Mutating a minibinder against a Vibrio atypicus dioxygenase

The target is a DOPA 4,5-dioxygenase family protein from Vibrio atypicus.

Target sequence: MSYPQNNYKNYHAHIYFNNQSQALATRLHAHASSQLGLTVGKINLRPVGPHIDWSFSIEFDHNEFYIVIPWLDEARESLSVLVHAVTDNEYQDHTEYAYWLGEPVSLELSIFKN

Starting binder sequence: NEYSFEGATEEDEAELYAMVDRFIAARAEALRRGASPEELRRLYRRTIEEIKRYARERAEKARREAGQ

Modelled complex:
């Protein structure tokens, strides 16, 4: 499993959590929005799109990569984080152009096939 | 964008992570002083502008060298 490389212009990170780790996820969400001023998605307490576990998203660009990635890797503790490129091919974004911090979780990728 | 398109070399990434280390240290100091969220966001934005300047200057240097 390779560490994220800054090869794309725009990224999403998805932080996965469950009932036991919801407090940590909420703190990360608040930090990303209020301290870093990033665009963050709603905290989802249900599957959304390809994301089976509970999650929220953070949007950042290639200039922000060098702050966001080390912060996420440090602050996530045991949480899994998907970091993927944002291109015009969502399947590739979530497979070929994706990196994991921590243990990968299952994704529902069939929604991107044709 | 040439920075993202070309990818960063190992030397570029070392410089960029050095900028991040300085940001982390400055943020820690600001927190010790009781800095407001607004001050912390300004520090973040200033660091992002440094990164953007580095990327722009790297791209311009590459163009000058290729234009020889």
């Amino acid at each position: 499993m390779s560490y994220p490389q800054n090869n794309y212009k725009n990224y999403h990170a998805h932080i996965y959590f469950n009932n036991q780790s919801q407090a940590l996820a909420t703190r990360l969400h608040a930090h990303a929005s209020s301290q870093l001023g990033l665009t963050v998605g709603k905290i989802n307490l249900r599957p959304v799109g390809p994301h089976i576990d509970w999650s929220f998203s953070i949007e950042f660009d290639h200039n922000e990569f060098y702050i966001v990635i080390p912060w996420l890797d440090e602050a996530r503790e045991s949480l899994s984080v998907l970091v993927h490129a944002v291109t015009d091919n969502e399947y590739q974004d979530h497979t070929e152009y994706a990196y994991w911090l921590g243990e990968p979780v299952s994704l529902e990728l069939s929604i991107f096939k044709n | 964008n040439e920075y993202s398109f070309e990818g960063a070399t190992e030397e570029d990434e070392a410089e960029l992570y050095a900028m991040v280390d300085r940001f982390i240290a400055a943020r820690a100091e600001a927190l010790r002083r009781g800095a407001s969220p607004e001050e912390l966001r300004r520090l973040y934005r200033r660091t992002i502008e440094e990164i953007k300047r580095y990327a722009r200057e790297r791209a311009e240097k590459a163009r000058r060298e290729a234009g020889q």

All structures and binding effects here are computed predictions, not measurements.

1. What does Y17M/R27N/K52Q, spread over the binder's two helices, do to the starting design? Result: the candidate ranks worse, and the start remains the baseline. The mutations remove an aromatic ring and two positive charges, but neither design can be placed reliably on the target, so no contact explains the drop.

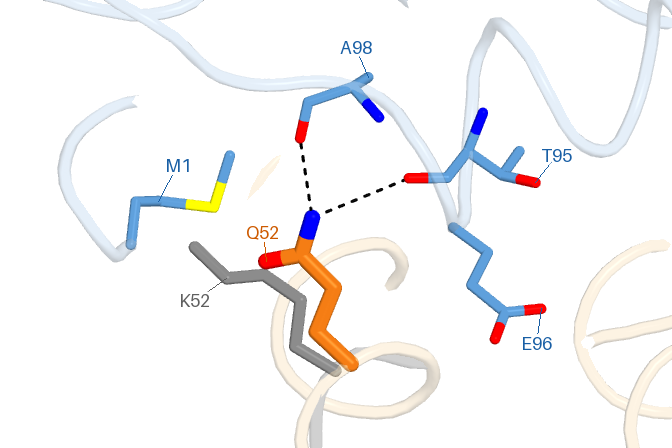
K52Q near target M1, T95, E96 and A98, with the old binder laid onto the new pose; the old side chain is gray, the new one orange and target residues blue. Each close-up shows one of several predicted models, with close polar atoms joined by dashes; the text goes by what most predictions agree on, which may be fewer bonds.

2. How does Y17F fare alone in the first helix? Result: predicted affinity is lower, and the baseline stands. Phenylalanine keeps the ring and drops only the hydroxyl. With placement uncertain before and after, we cannot tie the loss to a particular hydrogen bond.

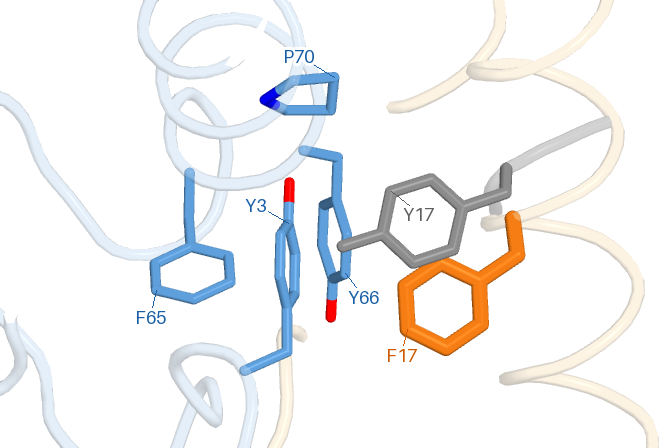
Y17F with target Y3, F65, Y66 and P70.

3. What if three binder tyrosines go at once, in Y3H/Y17E/Y44K? Result: the ranking is about the same, and the mutations are not kept. Neither design settles into a trustworthy pose, so the tie says little about whether these rings would matter in a formed interface.

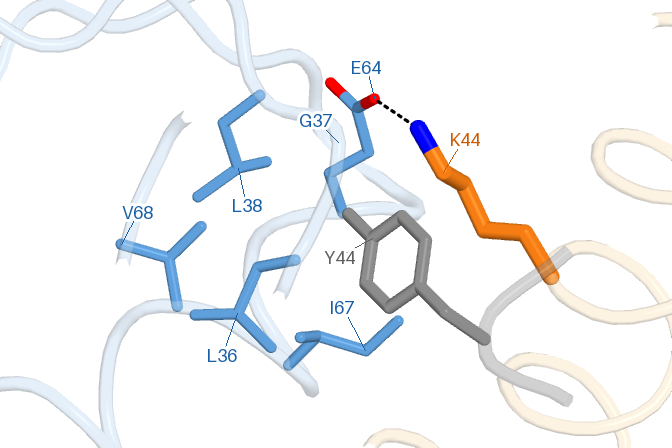
Y44K with target L36, G37, L38, E64, I67 and V68.

4. What comes of E6H, in the binder's opening loop? Result: the modelled interaction gets much stronger, and this candidate becomes the baseline. A well-defined pose now appears. Binder H6 makes a backbone-to-backbone hydrogen bond with target N6, and both hydrogen-bonds to and lies against target N7. Histidine can donate or accept a hydrogen bond without glutamate's negative charge, which plausibly suits this asparagine-bearing loop.

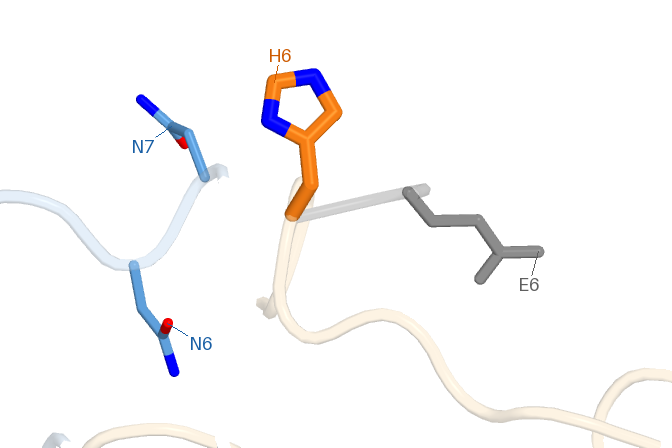
E6H with target N6 and N7.

5. How does the new baseline take L16H/K52L, one mutation in each helix? Result: it ranks far worse, so we keep E6H alone. Binder L16 rests on target Y66 and binder K52 on target N63 in the baseline, whereas the candidate has no dependable pose. A polar ring may serve Y66 poorly, or leucine may be a poor neighbour for N63's amide; the pair cannot tell us which.

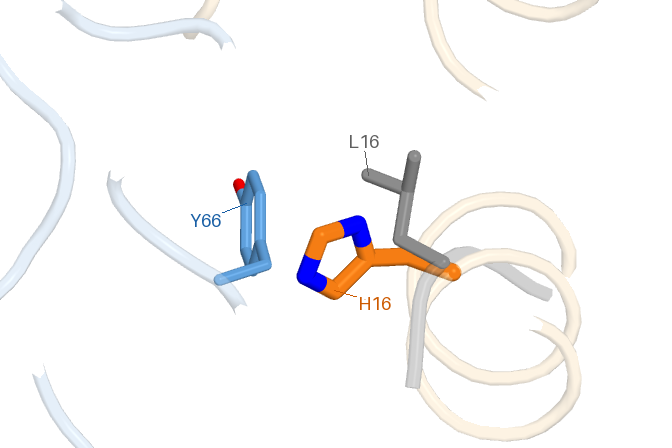
L16H with target Y66, the variant laid onto the earlier design's pose.

6. What about I48R/K52T, a turn apart in the second helix? Result: predicted affinity is much lower, and the pair is dropped. Binder I48 had fitted against target N63 and E64, with binder K52 also meeting N63; now the docking is uncertain. Arginine might seem a natural partner for E64, but its length could disrupt a snug fit, and the shorter threonine may not reach N63.

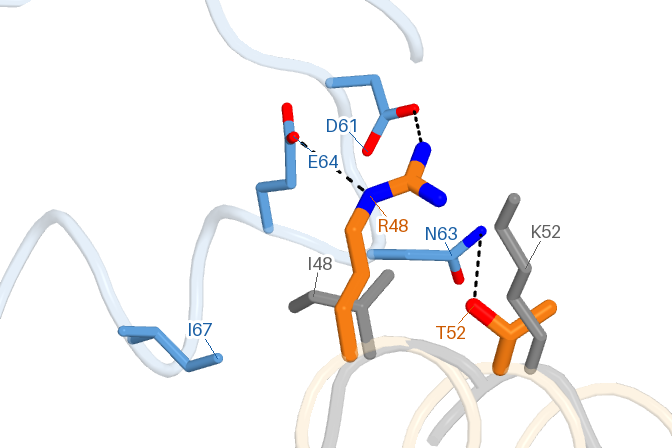
I48R/K52T with target D61, N63, E64 and I67.

7. What follows from R41Q, early in the second helix? Result: this single mutation is predicted to be very harmful, and R41 stays. Glutamine preserves the hydrogen bond to target S34's backbone and the packing on target S34 and Q35. It loses the contact with target G37 and a backbone hydrogen bond with Q35. Farther off, binder F5 leaves target N63, and binder H6 loses its backbone bond to target N6 and its packing on N7. Arginine's reach and charge may help seat the whole binder at the end of this target helix.

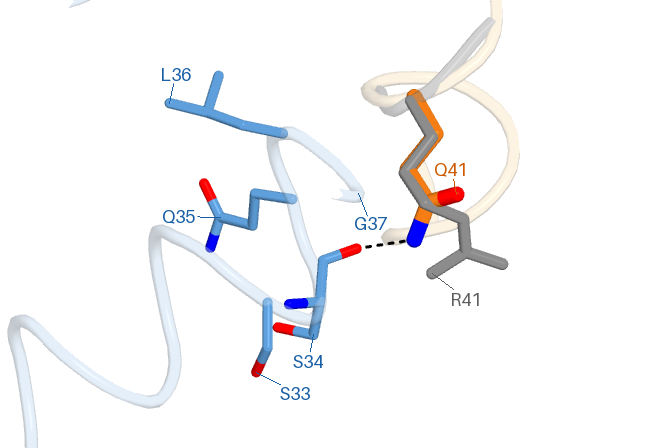
R41Q with target S33, S34, Q35, L36 and G37.

8. Where does Y44G/K52S, also in the second helix, leave us? Result: the modelled interaction gets much weaker, and the baseline is unchanged. Binder Y44 had covered target L36, L38, E64 and I67 while hydrogen-bonding to E64, and binder K52 had met target N63. The candidate cannot be placed with confidence. Stripping out a ring that serves both greasy and polar neighbours is a likely cause, though glycine's flexibility or the shortened residue 52 could contribute.

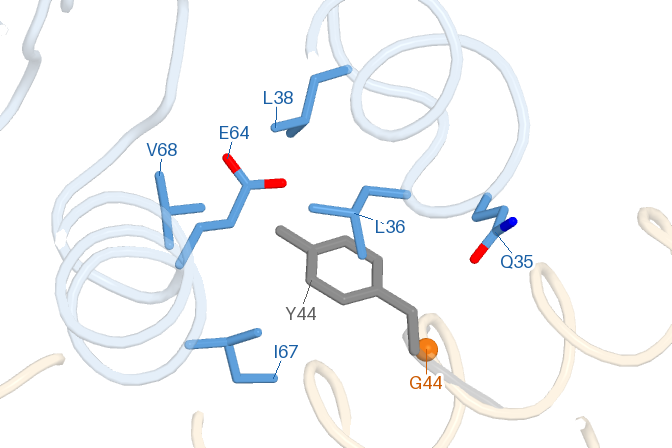
Y44G with target Q35, L36, L38, E64, I67 and V68, the variant laid onto the earlier design's pose.

9. And E2V, near the binder's N-terminus? Result: the candidate ranks far worse and is set aside. Neither glutamate nor valine holds a consistent contact with the target, so local contacts do not explain this. Nearby, binder F5 loses target N63, and binder H6 loses hydrogen bonds to target N6 and N7. The effect may travel through the shape of the loop.

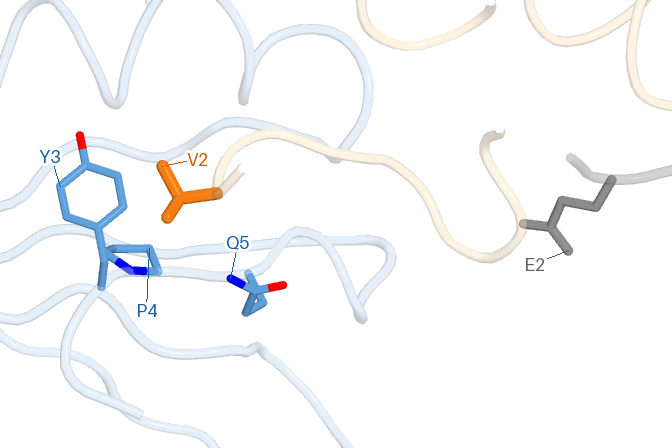
E2V with target Y3, P4 and Q5, the old binder laid onto the new pose.

10. What happens with Y44W/I48Y, on one face of the second helix? Result: predicted affinity falls a long way, and the baseline holds. The well-defined pose disappears, and with it binder Y44's seat among target L36, L38, E64 and I67 and binder I48's against target N63 and E64. Tryptophan lacks tyrosine's hydroxyl, and two enlarged neighbours may crowd a surface that was already filled.

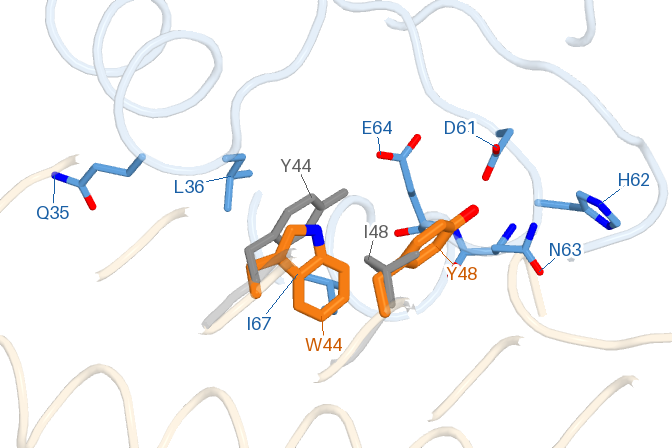
Y44W/I48Y with target Q35, L36, D61, H62, N63, E64 and I67, the variant laid onto the earlier design's pose.

11. How does I24L/P37S/A55S, touching both helices, compare? Result: it ranks better, and all three mutations join E6H in the baseline. Binder P37 only grazed target S34 and Q35, whereas the small, polar S37 settles against S34. Binder S55 newly brushes target N63, and position 24 has no lasting contact either way. The opening loop also shifts: binder E2 and Y3 gain backbone hydrogen bonds with target K9, and binder Y3 meets target T87. Meanwhile binder F5 leaves target N63 and Y66, and binder H6 gives up its backbone bond to target N6. No single mutation can claim the gain.

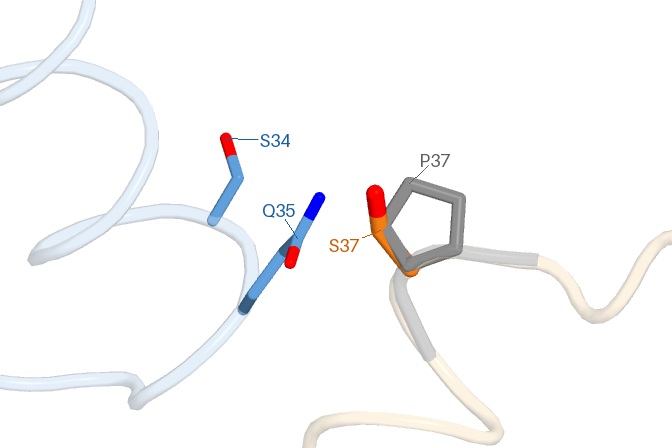
P37S with target S34 and Q35.

12. What is the effect of F23L/I51Y, one in each helix? Result: the pair is predicted to be very harmful and is not adopted. In the baseline, binder F23 leans on target I67 and binder I51 on target N63; the candidate has no reliable placement. Leucine may cover I67 less well than a ring does, or tyrosine may be too bulky beside N63.

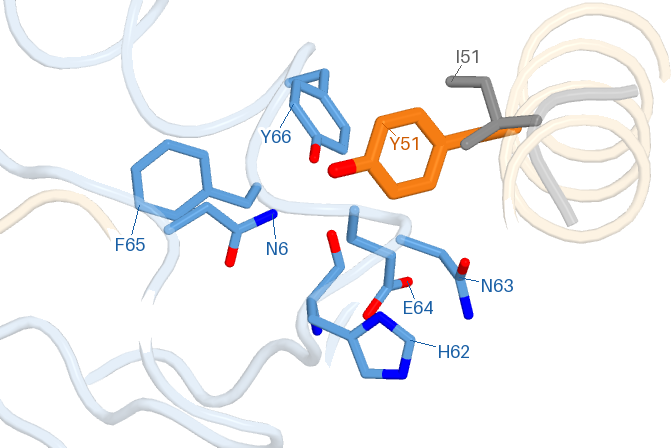
I51Y with target N6, H62, N63, E64, F65 and Y66, the variant laid onto the earlier design's pose.

13. What do we get from F5D/E13M/R41Y, spanning the opening loop and both helices? Result: a much weaker modelled interaction, so the baseline remains. Binder F5 had nestled among target N6, Y8, K9 and H62, with a backbone hydrogen bond to N7. Binder E13 had skimmed target Y66, and binder R41 had engaged target S34, Q35 and G37. The pose is now unresolved. Small, charged aspartate is probably a poor stand-in for the F5 ring, but losing R41 is also suspect.

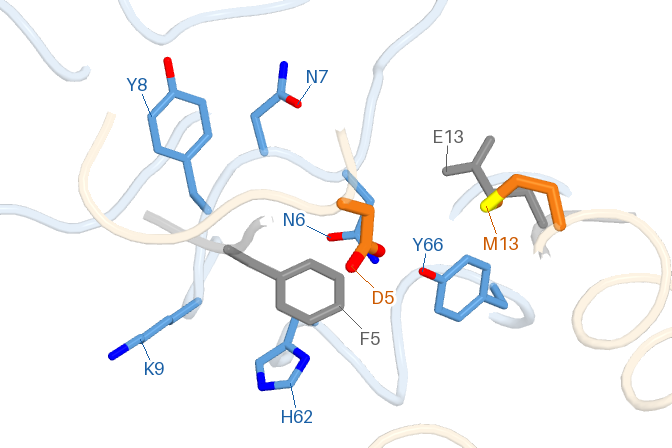
F5D/E13M with target N6, N7, Y8, K9, H62 and Y66, the variant laid onto the earlier design's pose.

14. How do the second-helix mutations I48T/I51V turn out? Result: predicted affinity is much lower, and both isoleucines stay. Binder residue 48 shifts from target N63 and E64 to E64 and I67, while V51 still meets N63 as I51 did. These modest changes hardly explain so large a drop. Both side chains are smaller, and threonine is more polar, so looser hydrophobic packing is a reasonable guess.

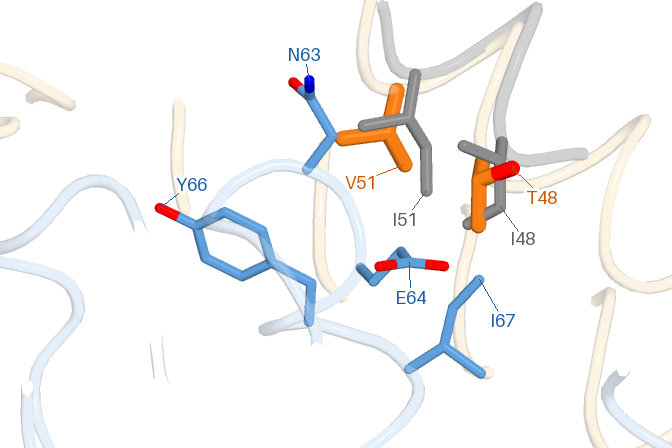
I48T/I51V with target N63, E64, Y66 and I67.

15. What does the model make of E13D/Y17S/R41Y, across both helices? Result: the candidate ranks far worse and is discarded. Binder Y17 had lain against target Y66, which binder E13 lightly touched, and binder R41 had hydrogen-bonded to target S34's backbone. No convincing pose remains. The two shorter side chains may leave Y66 uncovered, and a rigid tyrosine may not copy arginine's reach, but their effects cannot be separated.

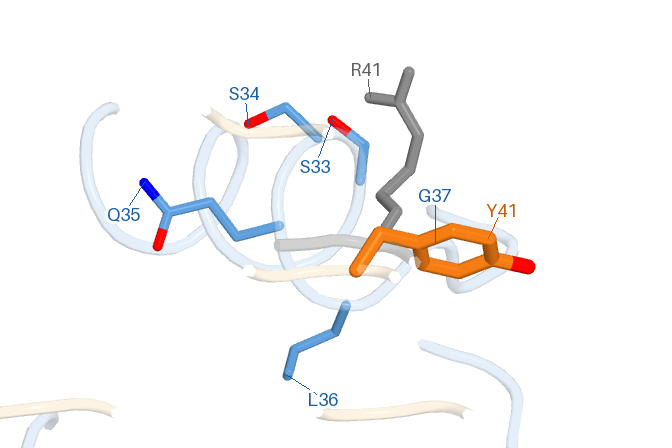
R41Y with target S33, S34, Q35, L36 and G37.

16. What about V20G/A28K, both in the first helix? Result: the modelled interaction gets stronger, and this becomes the baseline. Binder V20 had pressed on target Y66 and I67, which G20 only grazes. Binder A28 had no consistent partner, whereas K28 forms a salt bridge with target E74. Binder E13 gains a hydrogen bond to target Y66, and binder Y17 gains packing on target Y3 and P70. The backbone bonds from binder E2 and Y3 to target K9 go, as does a contact between binder Y3 and target D88. Glycine may let the helix sit closer while lysine tethers it, though neither mutation is tested alone.

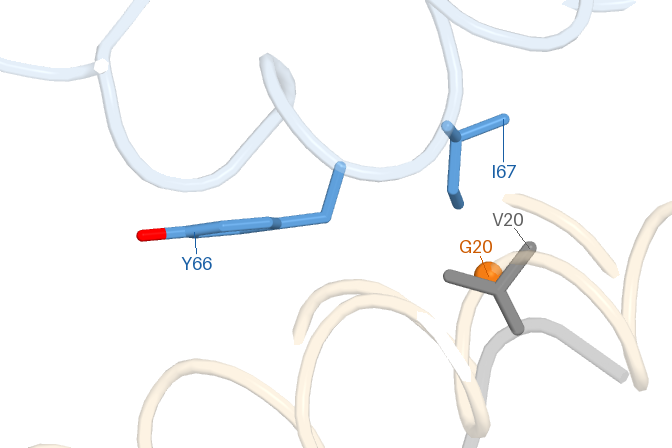
V20G with target Y66 and I67.

The best design overall carries E6H/V20G/I24L/A28K/P37S/A55S. It ranks far better than the start, and its interface is predicted with confidence.

Final binder sequence: NEYSFHGATEEDEAELYAMGDRFLAARKEALRRGASSEELRRLYRRTIEEIKRYSRERAEKARREAGQ

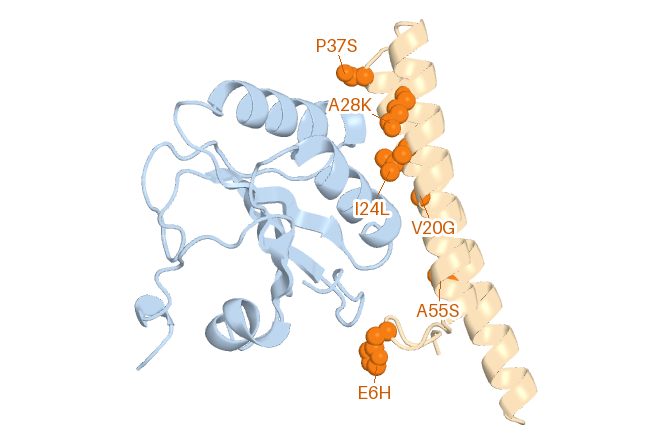
The final complex, with the target pale blue, the binder pale orange and side chains that differ from the start as orange spheres.

So what does this target want? The predictions favor hydrophobic cover for its helix around Y66, I67, P70 and W71. Binder L16 and Y17 lie on Y66, F23 and T47 on I67, and L24 on P70 and W71. Binder I48 and I51 span target N63 and I67, with K52 beside N63. Binder Y44 suits the mixed patch of target L36, L38 and E64, offering both a ring and a hydrogen bond, while the ring of binder F5 fits target N7, Y8, K9 and H62.

Around that core, the predictions favor well-placed polar groups: binder R41 at the backbone of target S34, binder R27 at target Q35, binder E13 at target Y66 and binder K28 at target E74. Small residues at binder positions 20 and 37 appear in improved candidates, though only alongside other mutations. Histidine at binder position 6 gives the one isolated gain, even though it is not among the final design's main contacts.

The predictions argue against shortening binder R41, and against valine at binder position 2 despite its lack of contacts. They also disfavor shrinking or enlarging binder residues 44, 48 and 51, although that evidence comes entirely from combined mutations.